# Nanobody substitutions against a Pantoea dispersa DUF5082 domain-containing protein

An asparagine stood out among the leucines, isoleucines and acidic side chains of a helical site on the target, a DUF5082 domain-containing protein from Pantoea dispersa. All structures and binding effects here were computed rather than measured, and may be mistaken.

Target sequence: MSALSARYEGALKENQDMKYALSAADSGERRRADELKESRLGALNAALLSISNRITETHKELYETSATAAYYQKECEKNDGGAFSNTCEMASRYGLQAASLREQIGSLEKNAEILNEQILALDSKG

Starting nanobody: QVQLVETGGGLVQAGGSLRLSCAASGSTSALSLMGWFRQAPGKEREFVATIRRRRGITYYADSVKGRFTISRDNGKNMVYLQMHSLKPEDTAIYYCAASVLRITTDPANYVYWGQGTQVTVSS

The two are predicted to dock like this:
């Protein structure tokens, strides 16, 4: 009975030691995962800010280009379109440039949506 | 392209109430934050209130805390500003604005703006 009791207590201690070691390793993995998550969120937020600034800059360029297109359109209408006027061709060219800038804004907005979805997936609070 | 349209401005007596509405349309899925700014004559545009579109978390300027409430509808494309206990210093053009960022009170970080609605508070 004494030798059997000692074997039982030895096995119990080994089981408890193994559970402690597994819990400590799991805690270290959770700490590393939390650090990687915070680094990833930081990078995603920085990218989102860069996209926000780019959208602002592109909107400004679109406004200026659209105003230029409108100016040449009015000049084209003054000439009745009856002469081969450079102003009508300039109105068309700036109009096409404005359309390209609108496409760029759309692409930037899609990228912002994607980044926000990635942030929401990482951030438990949303 | 995102469009913001404000409604609900007007003339009200001091101590009165108004409710402003902002409808967002277009490619609104990029928008994380919607809110309100105001600009009185001769002053800089100032932050009033903002709400996170998805979570509904709100932020207020100190000058309006306890008097103004920002909220959104279930579709997340409408934002409201309920104003109570209005004072003459609340007189301004109120702008709806939106950002792709999750937290900011800096107007430079709001990339979409409405045309504004006038709120006038008479004494």
């Amino acid at each position: 009975m004494s030798a059997l009791s000692a074997r039982y207590e030895g096995a119990l201690k080994e089981n408890q030691d193994m559970k402690y070691a597994l819990s400590a390793a799991d805690s270290g993995e959770r700490r590393r995962a939390d650090e990687l998550k915070e680094s990833r969120l930081g990078a995603l937020n920085a990218a989102l800010l860069s996209i926000s600034n780019r959208i602002t800059e592109t909107h400004k360029e679109l406004y200026e280009t659209s105003a230029t297109a409108a100016y040449y359109q009015k000049e084209c209408e003054k000439n009745d379109g009856g002469a081969f006027s450079n102003t009508c061709e300039m109105a068309s060219r700036y109009g096409l440039q404005a359309a390209s800038l609108r496409e760029q804004i759309g692409s930037l907005e899609k990228n912002a949506e994607i980044l926000n979805e990635q942030i929401l997936a990482l951030d438990s609070k949303g | 392209q995102v469009q913001l349209v404000e409604t609900g401005g007007g003339l009200v007596q001091a101590g009165g109430s108004l409710r402003l509405s902002c409808a967002a349309s277009g490619s609104t899925s990029a928008l994380s934050l919607m809110g309100w700014f105001r600009q009185a004559p001769g002053k800089e545009r100032e932050f009033v209130a903002t709400i996170r579109r998805r979570r509904g978390i709100t932020y207020y300027a100190d000058s309006v805390k306890g008097r103004f409430t920002i909220s959104r509808d279930n579709g997340k494309n409408m934002v409201y500003l309920q104003m109570h206990s209005l004072k003459p210093e609340d007189t301004a053009i109120y702008y709806c604005a939106a950002s792709v960022l999750r937290i900011t009170t800096d107007p430079a970080n709001y990339v979409y703006w409405g045309q504004g609605t006038q709120v006038t508070v008479s004494s």

Numbering is sequential along each chain and follows no antibody scheme. The asparagine, target N116, initially hydrogen-bonded to binder S32 in CDR1 and to the backbone of V100 in CDR3. Each candidate was made from, and compared with, the best design so far, called the current lead.

## R55N/N109H

R55N/N109H was predicted to be neutral. In CDR2, R55 had grazed target D123 and S124, whereas N55 brushed G126. Binder position 109 in CDR3 stayed at the fringe of target L49 and S52. Marginal contacts were exchanged for equally marginal ones, and the starting design remained the lead.

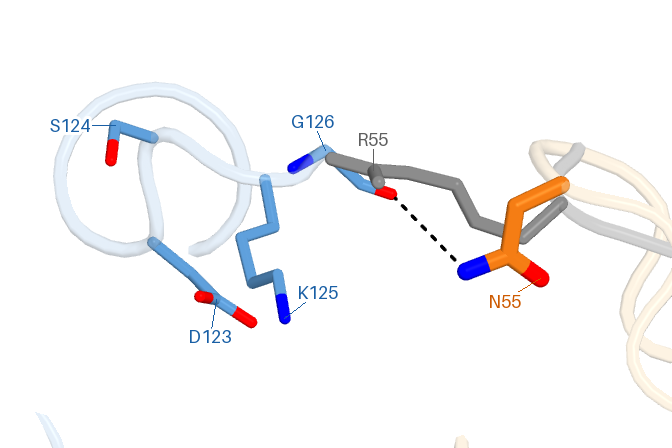
R55N near target D123, S124, K125 and G126, with the old side chain gray, the new one orange and target residues blue. Only one of the repeated predictions is pictured each time, with dashes for its possible hydrogen bonds; the discussion ignores those that don't recur across predictions.

## R54G

Predicted affinity was essentially unchanged by R54G, which was not kept. This CDR2 arginine had only skimmed target L120, and glycine made no lasting contact. In this pose, the long side chain apparently contributed little.

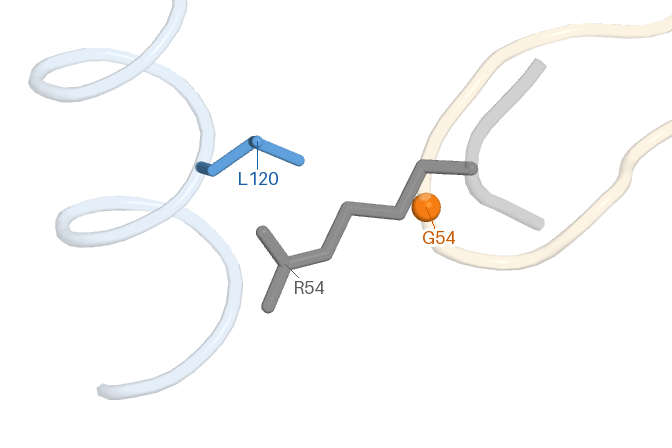
R54G beside target L120.

## L101V/V111Y

The calculation strongly disfavored L101V/V111Y. In the lead's CDR3, L101 rested against target L48, L49 and S52, and V111 against I55. The candidate could not be placed reliably on the target. Shortening one hydrophobic side chain or enlarging the other might have spoiled the fit, but their effects could not be separated.

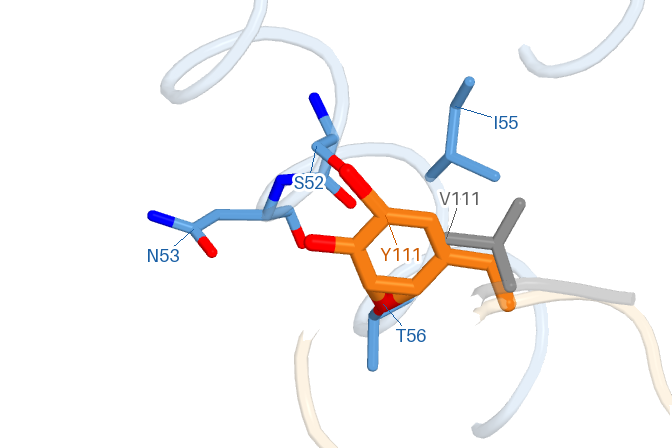
V111Y with target S52, N53, I55 and T56.

## Y112L

Y112L was expected to be a much weaker binder. The CDR3 tyrosine had lain against target H59 and hydrogen-bonded to E109, while the leucine variant had no dependable pose. Leucine offers neither an aromatic face nor a hydroxyl, so it probably could not fill either role.

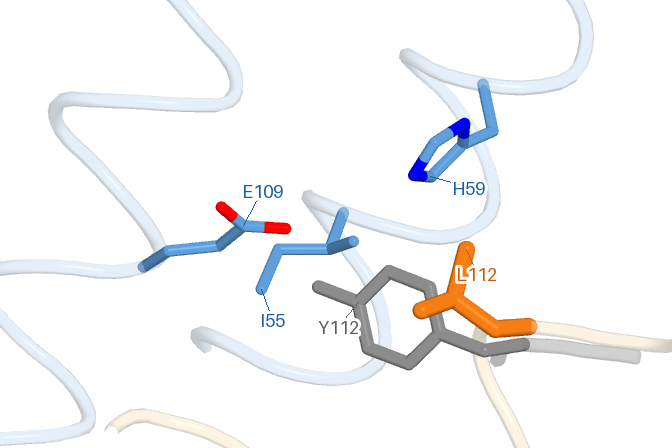
Y112L with target I55, H59 and E109.

## V100S

V100S was predicted to destabilize the complex severely. Valine had nestled against target L48, S52 and A112 while its backbone bonded to N116. No trustworthy arrangement emerged with serine. A small polar side chain would cover that largely nonpolar patch poorly, and might also leave the backbone less well positioned.

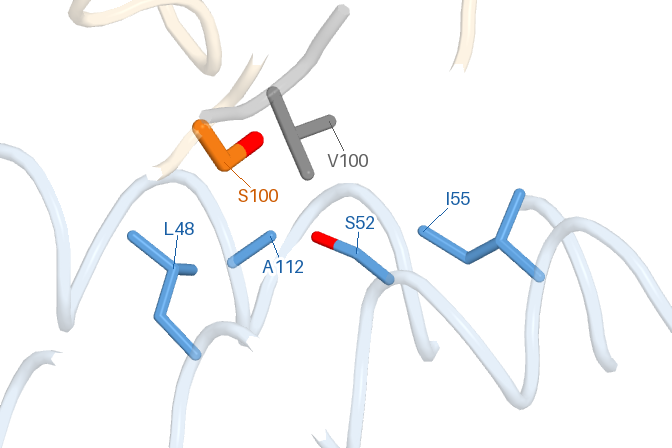
V100S among target L48, S52, I55 and A112.

## S32A/I57G

S32A/I57G was favored by the calculation and became the current lead. A32 gave up serine's hydrogen bond to target N116 and retained only a glancing contact. Position 57 in CDR2 had no persistent target contact as either isoleucine or glycine. The contacts did not explain the gain, and neither substitution could be credited alone.

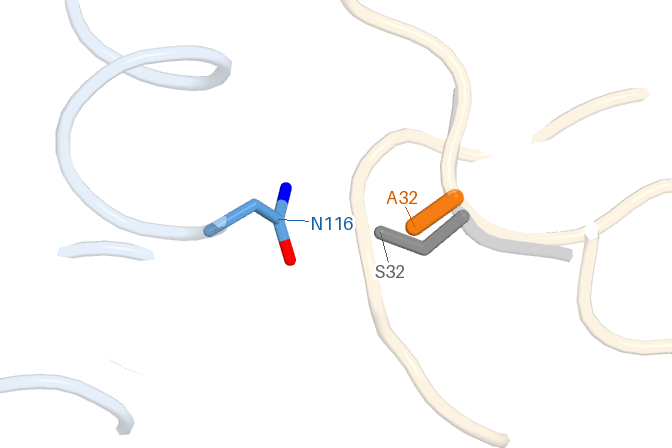
S32A beside target N116.

## A32S/R55G

With A32S/R55G, predicted affinity stayed about level, and the lead was retained. S32 recovered the hydrogen bond to target N116. Binder R55, which by then lay against target L120 and D123, gave way to a glycine that scarcely reached L120. A gain and a loss may have cancelled, or both may have mattered little.

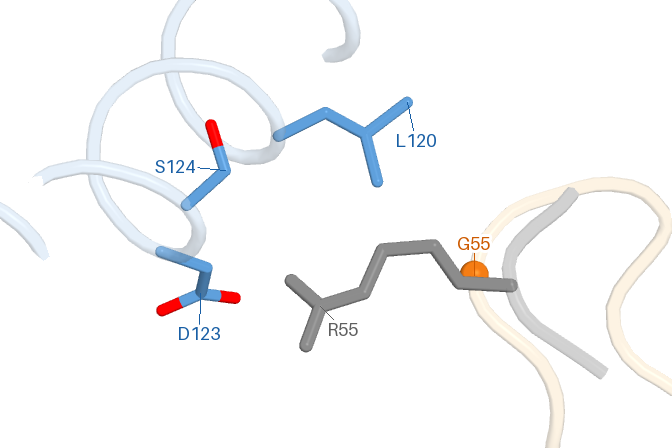
R55G with target L120, D123 and S124.

## A30S

The calculation was indifferent to A30S, so alanine stayed. Both residues at this CDR1 position sat against target E109. There seemed to be room for a hydroxyl, but it found no new hydrogen bond to the target.

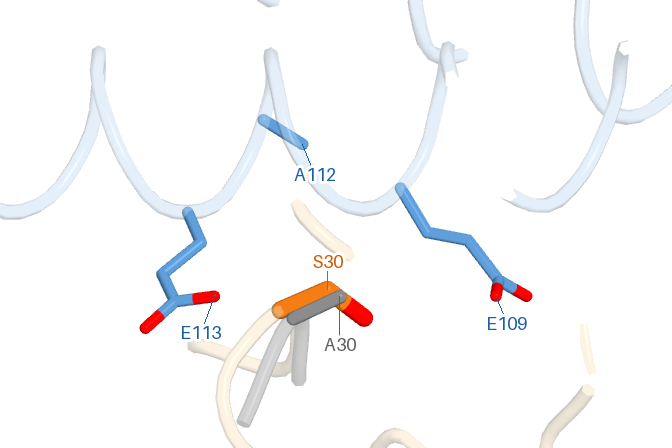
A30S near target E109, A112 and E113.

## L101P

L101P was predicted to be highly deleterious. Leucine had covered target L48, L49 and S52, and with proline the binder's placement became uncertain. Proline lacks leucine's reach and constrains the backbone, either of which could have unseated CDR3.

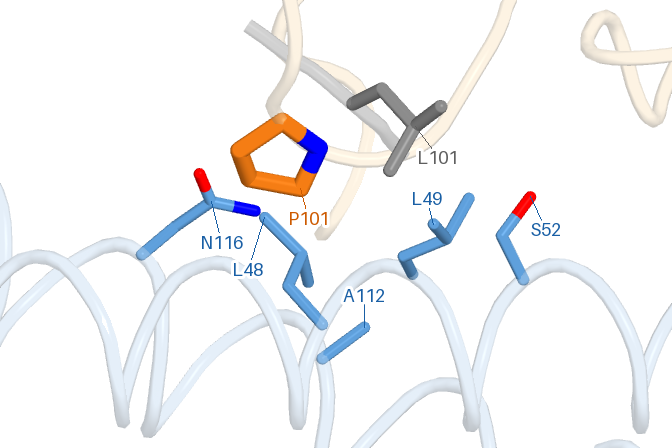
L101P laid onto the earlier design's pose, with target L48, L49, S52, A112 and N116.

## R102F

Predicted affinity was lower with R102F. The CDR3 arginine had leaned on target I119 and formed a salt bridge with D123; phenylalanine instead spread across L48, N116, I119 and L120. Binder A30 gained a backbone hydrogen bond to target N116, but V100 lost its own. Binder S27 also lost a hydrogen bond to target E109, and Y112 its packing against target H59. Accommodating the rigid ring seemingly came at the expense of the wider interface.

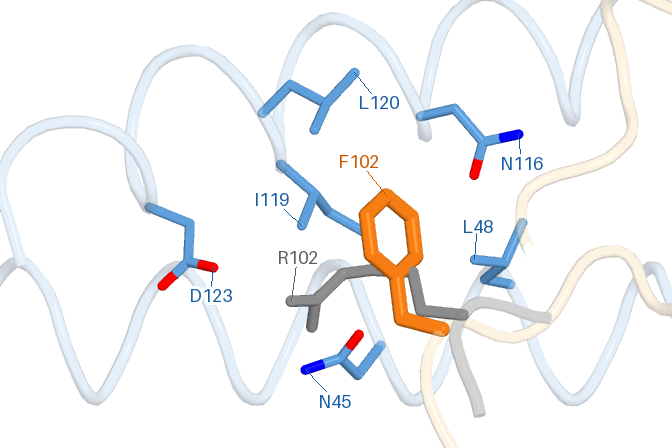
R102F among target N45, L48, N116, I119, L120 and D123.

## I103S

I103S was predicted to stabilize the complex and was carried forward. Neither residue at this CDR3 position engaged the target consistently, and binder S29 ceased to pack against target E113. An effect on loop conformation was conceivable, but the contacts offered no explanation.

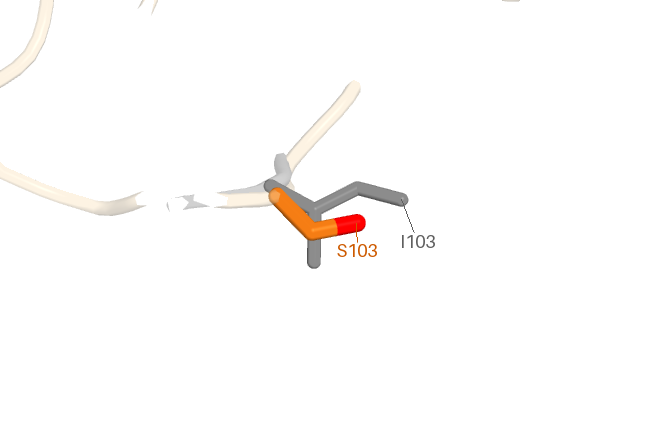
I103S, with no target residue close enough to be drawn.

## S27L

The S27L candidate was expected to be a weaker binder than the current lead. In CDR1, serine had hydrogen-bonded to target E109, whereas leucine found no stable partner. Binder R102 regained its salt bridge to target D123, which the lead had lacked, but this apparently did not make up for removing a hydroxyl suited to the glutamate.

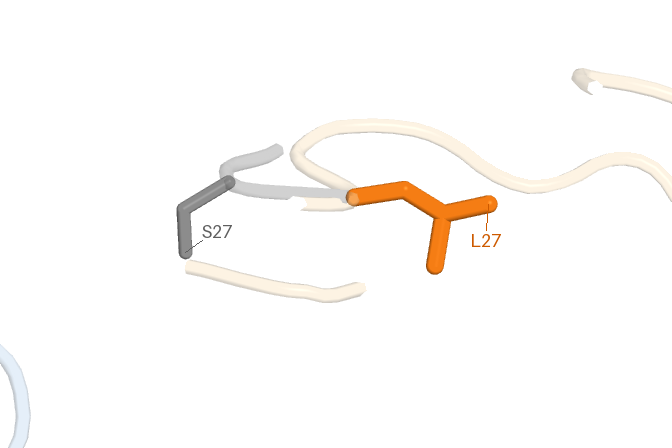
S27L with the old binder laid onto the new pose and no target residue near enough to be drawn.

## A30R

A30R was heavily disfavored by the calculation. Arginine kept alanine's contact with target E109 and extended to E113, yet formed a salt bridge with neither. The contacts alone did not account for so large a penalty. Since serine had been tolerated, bulk was a plausible cause, despite the complementary charge.

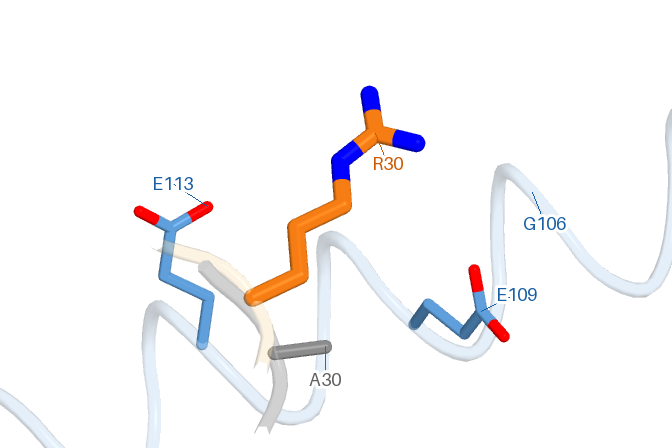
A30R with target G106, E109 and E113.

## L101W

Predicted affinity was far lower for L101W. Leucine's fit against target L48, L49 and S52 gave way to a complex too uncertain to interpret. Tryptophan is hydrophobic but much broader. Together with the proline result, this suggested that the patch selected for shape as well as nonpolar character.

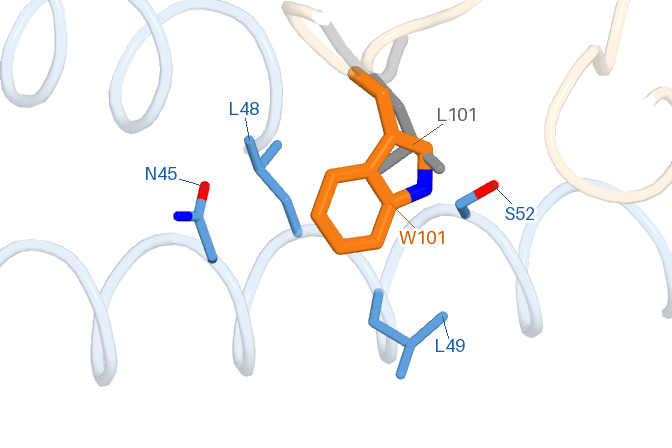
L101W with target N45, L48, L49 and S52.

## R102V

R102V was predicted to be beneficial and joined the lead. Arginine had been packing only against target I119, whereas valine met N116, I119 and L120. Elsewhere, target N116 gained a hydrogen bond from the binder's A30 backbone and packing from A32, while binder R52 settled against target L120. Phenylalanine had reached this surface too, though in an earlier lead, so valine's advantage probably lay in covering it compactly without displacing other contacts.

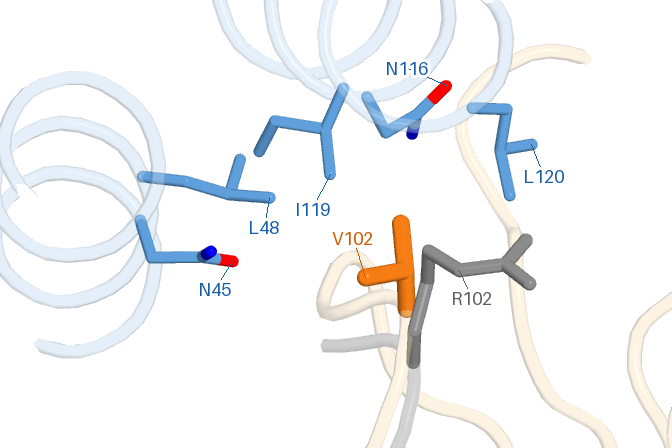
R102V among target N45, L48, N116, I119 and L120.

## R54N/V111Y

R54N/V111Y was predicted to destabilize the complex greatly. In the current lead, R54 hydrogen-bonded to target N116, lay along E117 and L120, and formed a salt bridge with E117. The shorter, uncharged asparagine merely brushed E117 and L120. Y111 exchanged valine's contact with target I55 for packing and a hydrogen bond at H59, and binder V102 lost its hold on target L120. Either substitution could have been responsible. V111Y had also appeared in another strongly disfavored pair, but was never tried alone.

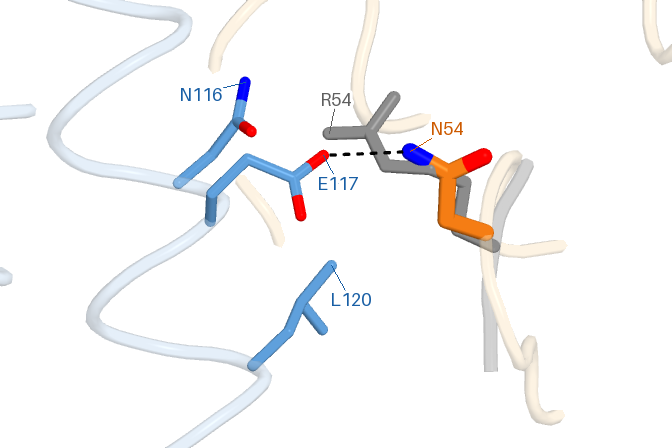
R54N with target N116, E117 and L120.

## S32A/I57G/R102V/I103S

The best design overall carried S32A/I57G/R102V/I103S. It was expected to be a much stronger binder than the starting nanobody, and its interface was modelled with confidence.

Final nanobody: QVQLVETGGGLVQAGGSLRLSCAASGSTSALALMGWFRQAPGKEREFVATIRRRRGGTYYADSVKGRFTISRDNGKNMVYLQMHSLKPEDTAIYYCAASVLVSTTDPANYVYWGQGTQVTVSS

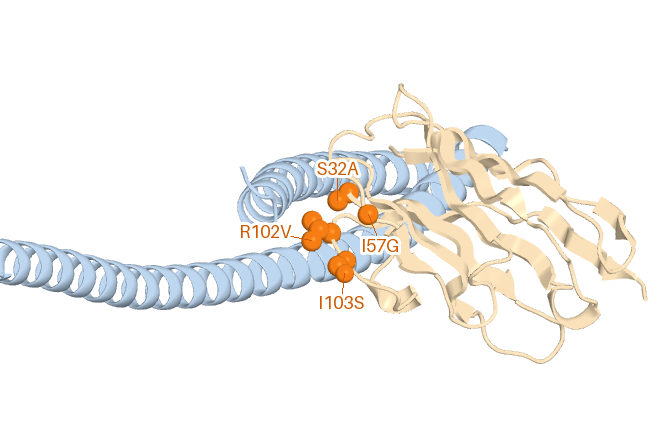
The whole final complex, with the target pale blue, the binder pale orange and side chains that differ from the start as orange spheres.

## What the target wanted from a binder

The predictions favored a CDR3 with modestly sized aliphatic side chains: V100 on target S52 and A112, L101 on L48, L49 and S52, V102 on N116, I119 and L120, and V111 on I55. Tyrosine suited binder position 112, where it packed against target H59 and hydrogen-bonded to both H59 and E109.

Target N116 was the polar hub of the final model, bonding to the binder's A30 and V100 backbones and to R54. In CDR1, the calculation preferred a small residue at 30 and serine over leucine at 27, while S29 bonded to target E113. In CDR2, R52, R54 and R55 gathered on target L120, with R52 forming a salt bridge to target D123 and R54 to E117. R54 had looked dispensable at first, so an early neutral result may not hold in a later lead. The retained G57 and S103 had no direct contacts to justify them.

The predictions argued against serine at binder position 100, proline or tryptophan at 101, phenylalanine at 102, leucine at 112 and arginine at 30. They also cautioned against L101V, R54N and V111Y, although these were seen only in pairs. At positions 30 and 102, a compact side chain was favored over a bulky one that touched more of the target.